The binder, a nanobody, covered a patch of helices, a short strand and adjoining loops on the VRR-NUC domain-containing protein from Dhillonvirus. This surface offered an exposed backbone edge and hydrophobic side chains bordered by acidic ones.

Target sequence: MTPEGKIQSHLMKLVKAVGGFCRKVAWEGRAGAPDLIIIINGKIVFVEVKRPGGKPKPHQVREHERMARRGADVRVIDNIADCDLLVAELVA

Starting nanobody: QVQLVESGGGLVQAGGSLRLSCAASGFTVTKYIMAWYRQAPGKEREWVAAISGGGGITKYADSVKGRFTISRDNAKNTVYLQMNSLKPEDTAVYYCYVNMYRHYWGQGTQVTVSA

Here is the predicted structure of the unmutated complex.
């Protein structure tokens, strides 16, 4: 399992453990949207997972920004600590 | 439009204390994960401490646990790093970070701890 895959797997397991919804999303037509949708307590977050120290590519940043400007909650997560903090935030 | 401005760095003797500030604009500090990272000369940038958006939940690297405290002042839209019992190995440029639809970094503030 890749370093990115380990982080994604940890996040998905954590969401499931708190009774949340998490799904990988295949977007049609346009590249760059986040891979994951997370729903916990009525809060919807779109998450792009990267390897440690990884950055979203320029086209991903542009698509993330387009989503964020319309009120979507978009996060880029590249470490286990941020996974834990995100889920703790959403259950609080 | 998102800006992070660190301040509070300086020269301090071992055993001393400093408080770093990160003034944020373009977003509300209570909505996103914010963190402090540091980079010593010749080394990779390393994570130090983080605070969640909601709930104010904190985590620390083992090397600073018990000595450093991350906190925030919501009215000032500012995140702090209180550094106590400083050691020469804490010498680094300290960066403020926010986890949004991309990562944003401040310019950094130098902390130098002399023996």
């Amino acid at each position: 399992m890749t370093p990115e895959g380990k982080i994604q797997s940890h996040l998905m397991k954590l969401v499931k453990a708190v009774g949340g919804f998490c799904r990988k999303v295949a977007w049609e037509g346009r590249a760059g949207a986040p891979d994951l949708i997370i729903i916990i307590n009525g809060k919807i977050v779109f998450v792009e997972v990267k390897r440690p120290g990884g950055k979203p590519k320029p086209h991903q940043v542009r698509e993330h920004e387009r989503m964020a400007r319309r009120g979507a909650d978009v996060r880029v997560i590249d470490n286990i600590a941020d996974c834990d903090l995100l889920v703790a935030e959403l259950v609080a | 439009q998102v800006q992070l401005v660190e301040s509070g760095g300086g020269l301090v003797q071992a055993g001393g204390s400093l408080r770093l500030s990160c003034a944020a604009s373009g977003f509300t500090v209570t909505k996103y994960i914010m963190a402090w990272y540091r980079q010593a000369p010749g080394k990779e940038r390393e994570w130090v401490a983080a605070i969640s958006g909601g709930g104010g939940i904190t985590k620390y690297a083992d090397s600073v646990k018990g000595r450093f405290t991350i906190s925030r002042d919501n009215a000032k839209n500012t995140v702090y790093l209180q550094m106590n019992s400083l050691k020469p190995e804490d010498t680094a440029v300290y960066y403020c970070y926010v986890n949004m639809y991309r990562h944003y970094w401040g310019q950094g503030t130098q902390v130098t701890v002399s023996a």

All structures and outcomes were computed rather than measured, by comparing predicted interfaces. Numbering is sequential along each chain and follows no antibody scheme.

Initially, the binder's CDR3 loop ran along the target strand at Val74 and Val76. CDR1 met target Arg75 and, with CDR2, covered the helix carrying Leu85.

## Variant 1

Mutating binder Ile57 to Met and Asn99 to Ser made binding more likely by the model, and both changes were kept. In CDR2, Met57 added target Asp84 to its packing against Leu85 and Ala88. In CDR3, the shorter Ser99 kept a hydrogen bond to the target's Val76 backbone but lost one to Asp82. Other hydrogen bonds also disappeared, so the contacts did not readily explain the gain.

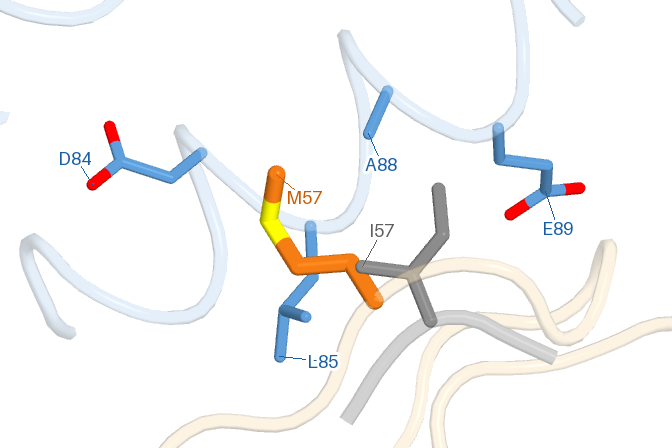
Ile57 to Met (old side chain gray, new orange) beside target Asp84, Leu85, Ala88 and Glu89 (blue). Each close-up shows one of several predicted models, with close polar atoms joined by dashes; only those that persist from model to model count as bonds in the text.

## Variant 2

With Ser52 to Thr and Thr58 to Phe in CDR2, the model rated binding less likely than for the best design so far. Thr52 still lay against target Leu85 and gained a hydrogen bond to Glu89, while position 58 stayed peripheral. Binder Met57 lost target Asp84, but the cause of the decline was unclear. Neither mutation was kept.

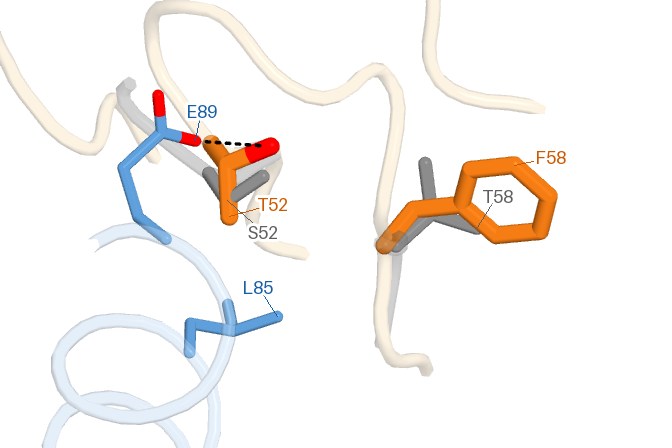
Ser52 to Thr and Thr58 to Phe near target Leu85 and Glu89.

## Variant 3

The CDR3 mutations Met100 to Leu and Tyr101 to Lys made predicted binding far less likely and were dropped. Both original residues had paired with the target strand through their backbones, and the tyrosine had rested against target Val61, His64, Glu65 and Val74. The variant could not be placed reliably, perhaps because lysine lacks the ring's broad packing face.

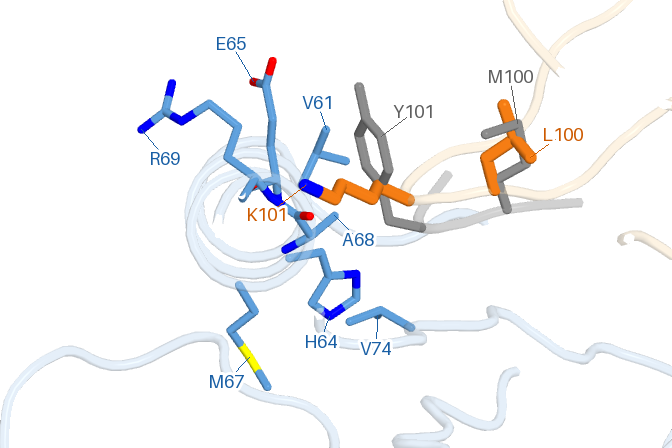
Met100 to Leu and Tyr101 to Lys, overlaid on the earlier pose near target His64, Glu65 and Val74.

## Variant 4

Changing Lys31 to Phe and Ile33 to Thr in CDR1 left the nanobody far less likely to bind, by the model. Position 31 stayed marginal. Ile33 had contacted target Asp82, Leu85 and Leu86, whereas the smaller, polar threonine reached only Leu85, suggesting poorer cover of the hydrophobic patch. The pair was discarded.

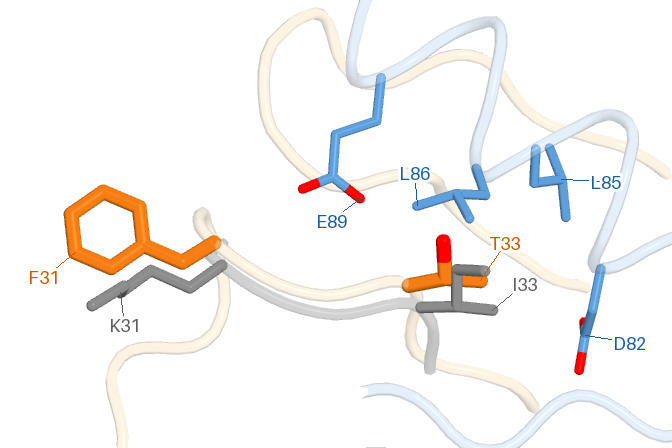
Lys31 to Phe and Ile33 to Thr with target Asp82, Leu85, Leu86 and Glu89.

## Variant 5

Ile51 to Leu and Gly53 to Arg, in CDR2, sharply lowered the modelled likelihood of binding and were not retained. The original residues had only grazed target Leu85 and Glu89, respectively. No dependable complex emerged; arginine may have been too bulky here, despite the nearby negative charge.

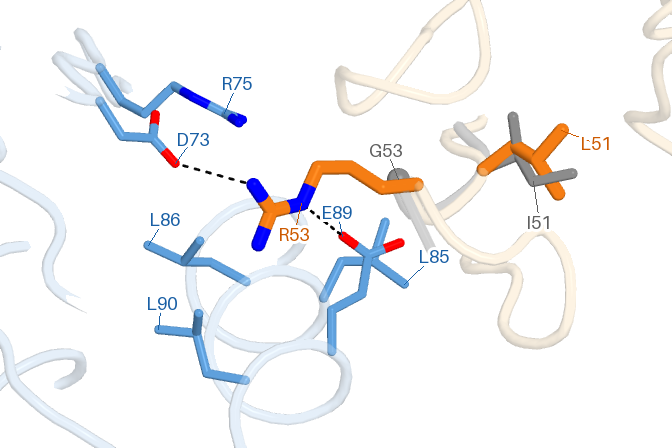
Ile51 to Leu and Gly53 to Arg near target Arg75, Leu85 and Glu89.

## Variant 6

A binder carrying Tyr32 to Glu and Met100 to Glu was judged far less likely to bind and was set aside. Tyr32 had leaned on target Arg75, and Met100 had bonded to the Val76 backbone. The model found no convincing arrangement, possibly because extra negative charge suited this acidic surface poorly.

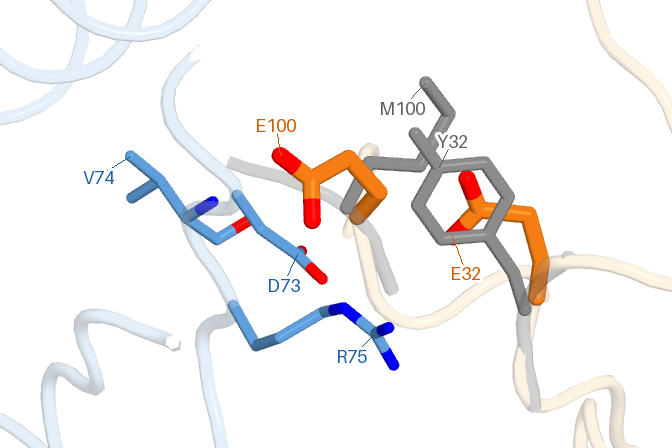
Tyr32 to Glu and Met100 to Glu, overlaid on the earlier pose beside target Asp73, Val74 and Arg75.

## Variant 7

After binder Tyr32 to Arg and His103 to Asp, predicted binding was far less likely, and both were rejected. Tyr32 had contacted target Arg75, and His103 target Lys55 and Val76. The new placement was uncertain, but each mutation could have brought like charges together, near target Arg75 and Asp78 respectively.

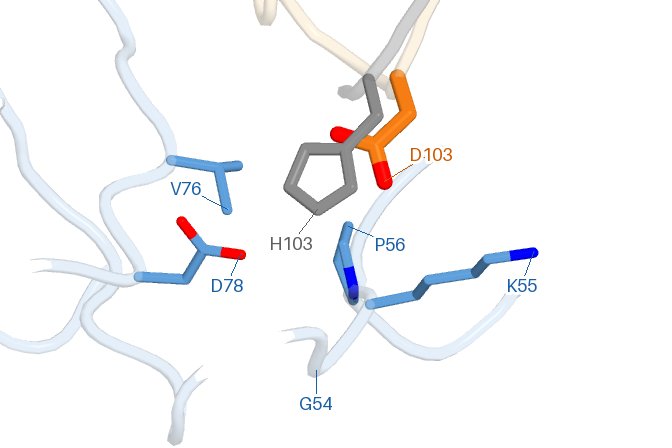
His103 to Asp, overlaid on the earlier pose near target Lys55, Val76 and Asp78.

## Variant 8

Binder Ile51 to Val and Tyr97 to Lys made binding far more likely by the model, giving a new best design so far. Position 51 remained peripheral. In CDR3, Tyr97 had scarcely reached target Asp78, whereas Lys97 formed salt bridges with Asp78 and Asp82. Binder His103 also replaced Ser99 in bonding to the target's Val76 backbone. Charge pairing was a plausible explanation, although the lysine was never tested alone.

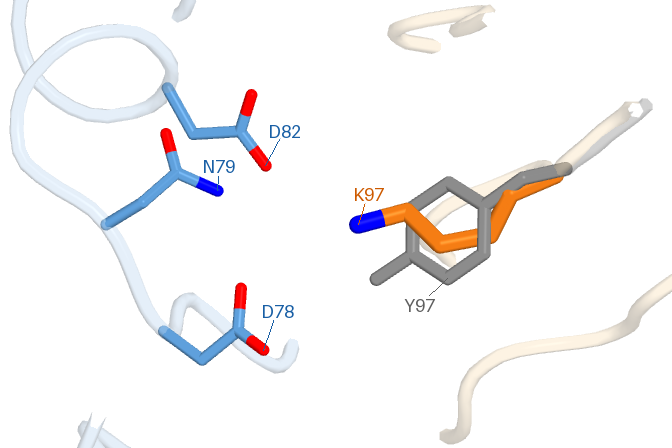
Tyr97 to Lys with target Asp78, Asn79 and Asp82.

## Variant 9

With binder Ser52 to His and His103 to Arg, the model considered binding far less likely, so neither advanced. Ser52 had sat against target Leu85, while His103 had bonded to the Val76 backbone and packed against Asp78. The larger replacements may not have fitted, but there was no trustworthy structure to check.

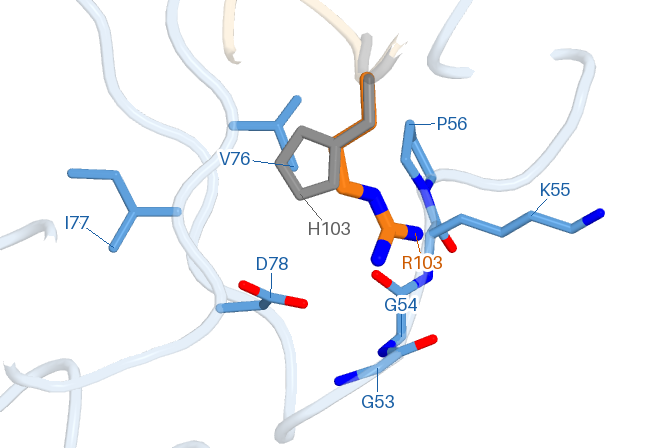
His103 to Arg, overlaid on the earlier pose near target Lys55, Val76 and Asp78.

## Variant 10

Val51 to Tyr and Thr58 to His in CDR2 left the predicted chance of binding essentially unchanged. Both positions only brushed target Leu85 before and after, which probably explained their tolerance. Binder Gly53 gained a backbone hydrogen bond to target Glu89, while Met57 traded target Asp84 and Leu85 for Glu89. Variant 8 remained the best design so far.

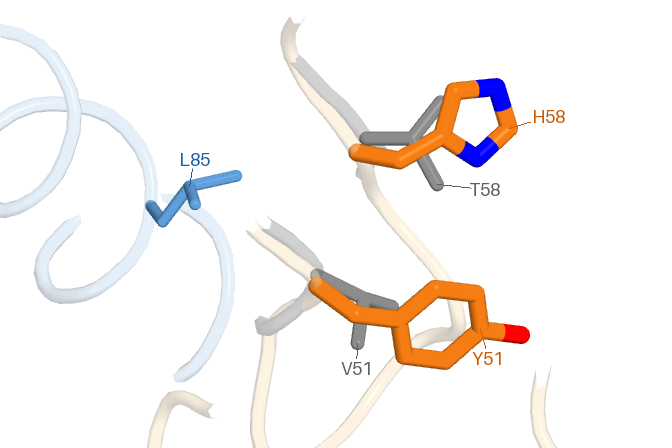
Val51 to Tyr and Thr58 to His near target Leu85.

## Variant 11

Combining binder Tyr32 to Leu with Ala50 to Thr made modelled binding far less likely, and the pair was dropped. Thr50 gained packing against target Leu85, but binder Met57 lost both Leu85 and Asp84. Leu32 hardly reached target Arg75, suggesting that a flat aromatic ring better suited the arginine.

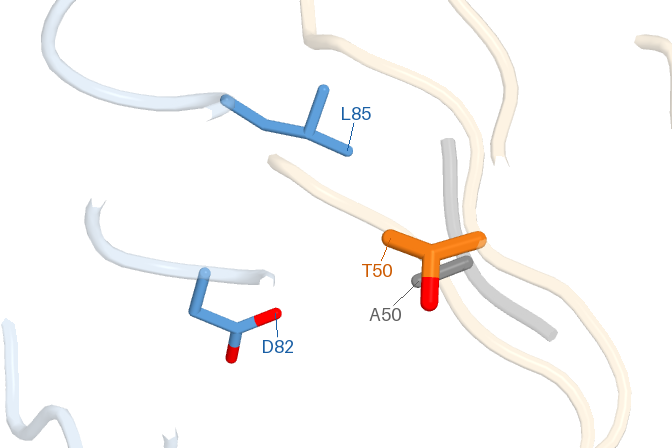
Ala50 to Thr beside target Asp82 and Leu85.

## Variant 12

Binder Val51 to Leu and Tyr101 to Asn reduced the predicted likelihood of binding and were not kept. Asn101 preserved the backbone's hydrogen bonds to target His64 and Val74 but lost packing against Val61, His64 and Glu65. Binder Arg102 also lost Val61. The tyrosine ring thus seemed to contribute something that backbone bonds could not replace.

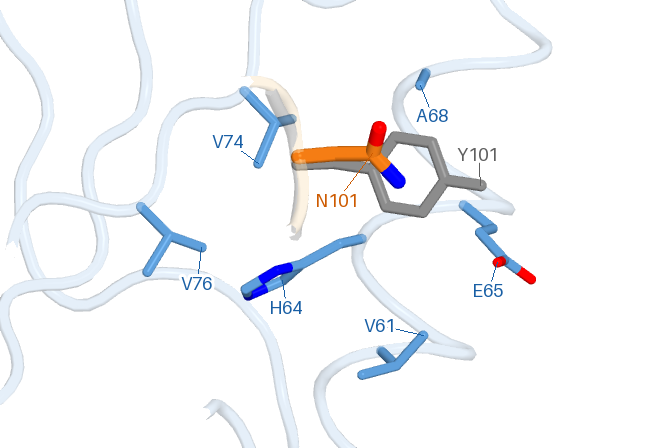
Tyr101 to Asn among target Val61, His64, Glu65 and Val74.

## Variant 13

The CDR2 pair Ala50 to Asn and Gly53 to Tyr gave a variant far less likely to bind, by the model, and was discarded. The small originals had lightly touched target Leu85 and Glu89, respectively. With no reliable placement for the variant, crowding against the helix remained only a possibility.

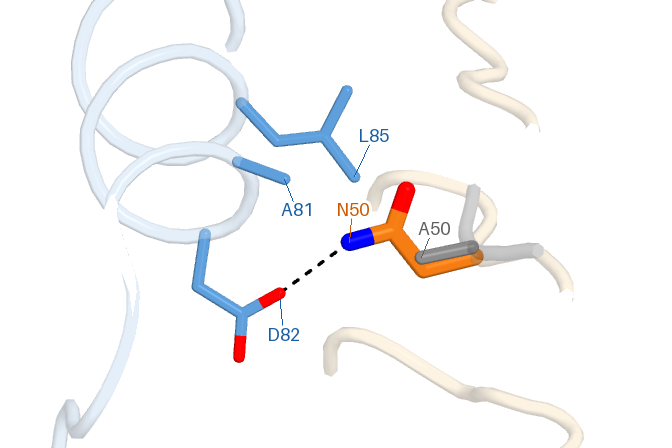
Ala50 to Asn near target Ala81, Asp82 and Leu85.

## Variant 14

Binder Met57 to Ile, a reversion, and Met100 to Trp raised the modelled likelihood of binding, and both were carried forward. Ile57 held target Leu85 and Ala88 but released Asp84, and Trp100 kept the backbone pairing with Val76. The backbones of binder Lys31 and Gly53 gained hydrogen bonds to target Arg75 and Glu89, while Lys97 lost its bridge to Asp82. The benefit may have come from this wider adjustment.

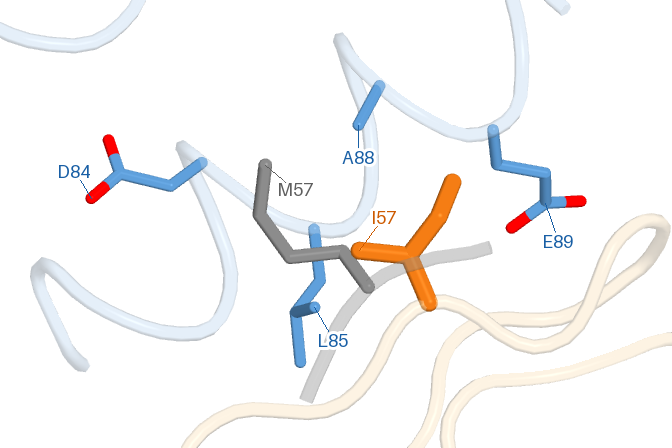
Met57 to Ile with target Asp84, Leu85, Ala88 and Glu89.

## Variant 15

With binder Lys31 to Arg and Gly53 to Pro, predicted binding became far less likely, and neither was retained. The backbone hydrogen bonds to target Arg75 and Glu89 vanished, although Pro53 rested against Glu89. Proline restricts the backbone and lacks an amide hydrogen, which could explain part of the loss.

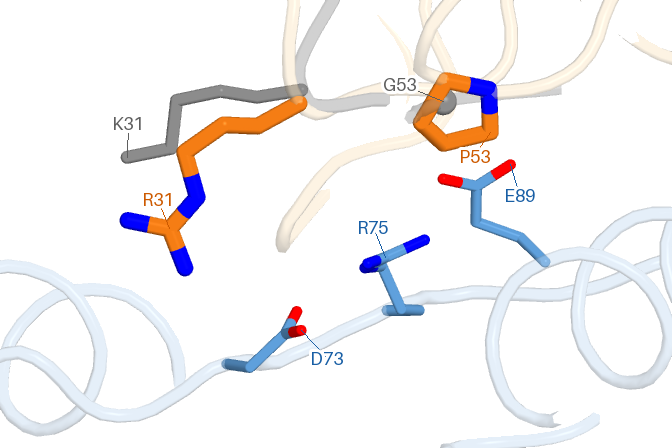
Lys31 to Arg and Gly53 to Pro near target Asp73, Arg75 and Glu89.

## Variant 16

Binder Val51 to Gln and Ser99 to Ile made binding less likely by the model and were rejected. Position 51 stayed at the margin. In the best design so far, Ser99 hydrogen-bonded to target Asp82, which isoleucine's side chain could not do. Binder Lys31 also lost its bond to target Arg75, and either loss may have mattered.

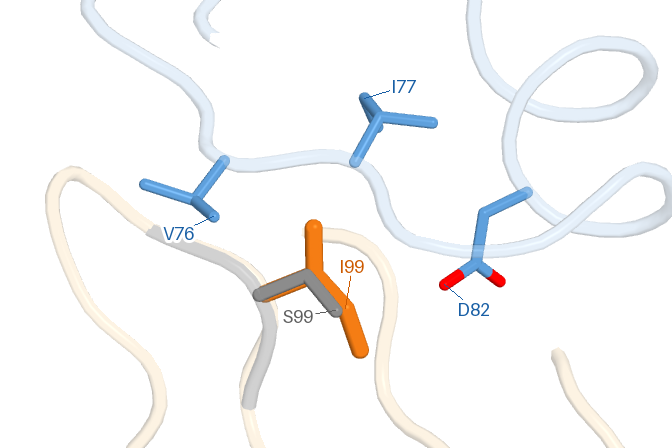
Ser99 to Ile beside target Val76, Ile77 and Asp82.

## What the predictions favored

Variant 14 was the best overall, and by the model it was far more likely to bind than the starting nanobody. It carried Ile51 to Val, Tyr97 to Lys, Asn99 to Ser and Met100 to Trp.

Final sequence: QVQLVESGGGLVQAGGSLRLSCAASGFTVTKYIMAWYRQAPGKEREWVAAVSGGGGITKYADSVKGRFTISRDNAKNTVYLQMNSLKPEDTAVYYCKVSWYRHYWGQGTQVTVSA

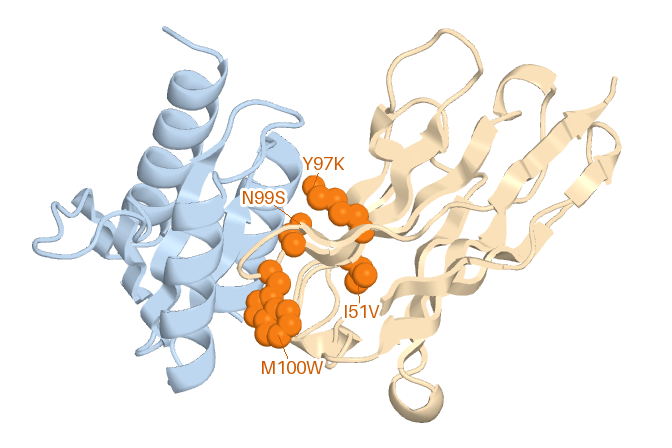
The final complex, with the target pale blue, the binder pale orange and side chains that differ from the start as orange spheres.

Because mutations came in pairs, individual preferences remained inferences. The predictions favored a CDR3 whose backbone at positions 100 and 101 paired with target Val76 and Val74, with an aromatic residue at 101 against the neighboring helix. They also favored lysine at 97 facing target Asp78, a small polar residue at 99 near Asp82, and histidine at 103 beside Val76.

Elsewhere, the model preferred aromatic Tyr32 on target Arg75 and hydrophobic side chains at binder positions 33 and 57 around target Leu85. It favored small residues at 50 and 52 and glycine at 53, whose backbone reached target Glu89. The predictions argued against bulk or proline at 53, smaller polar replacements at 33 and 101, and added negative charge facing this acidic surface.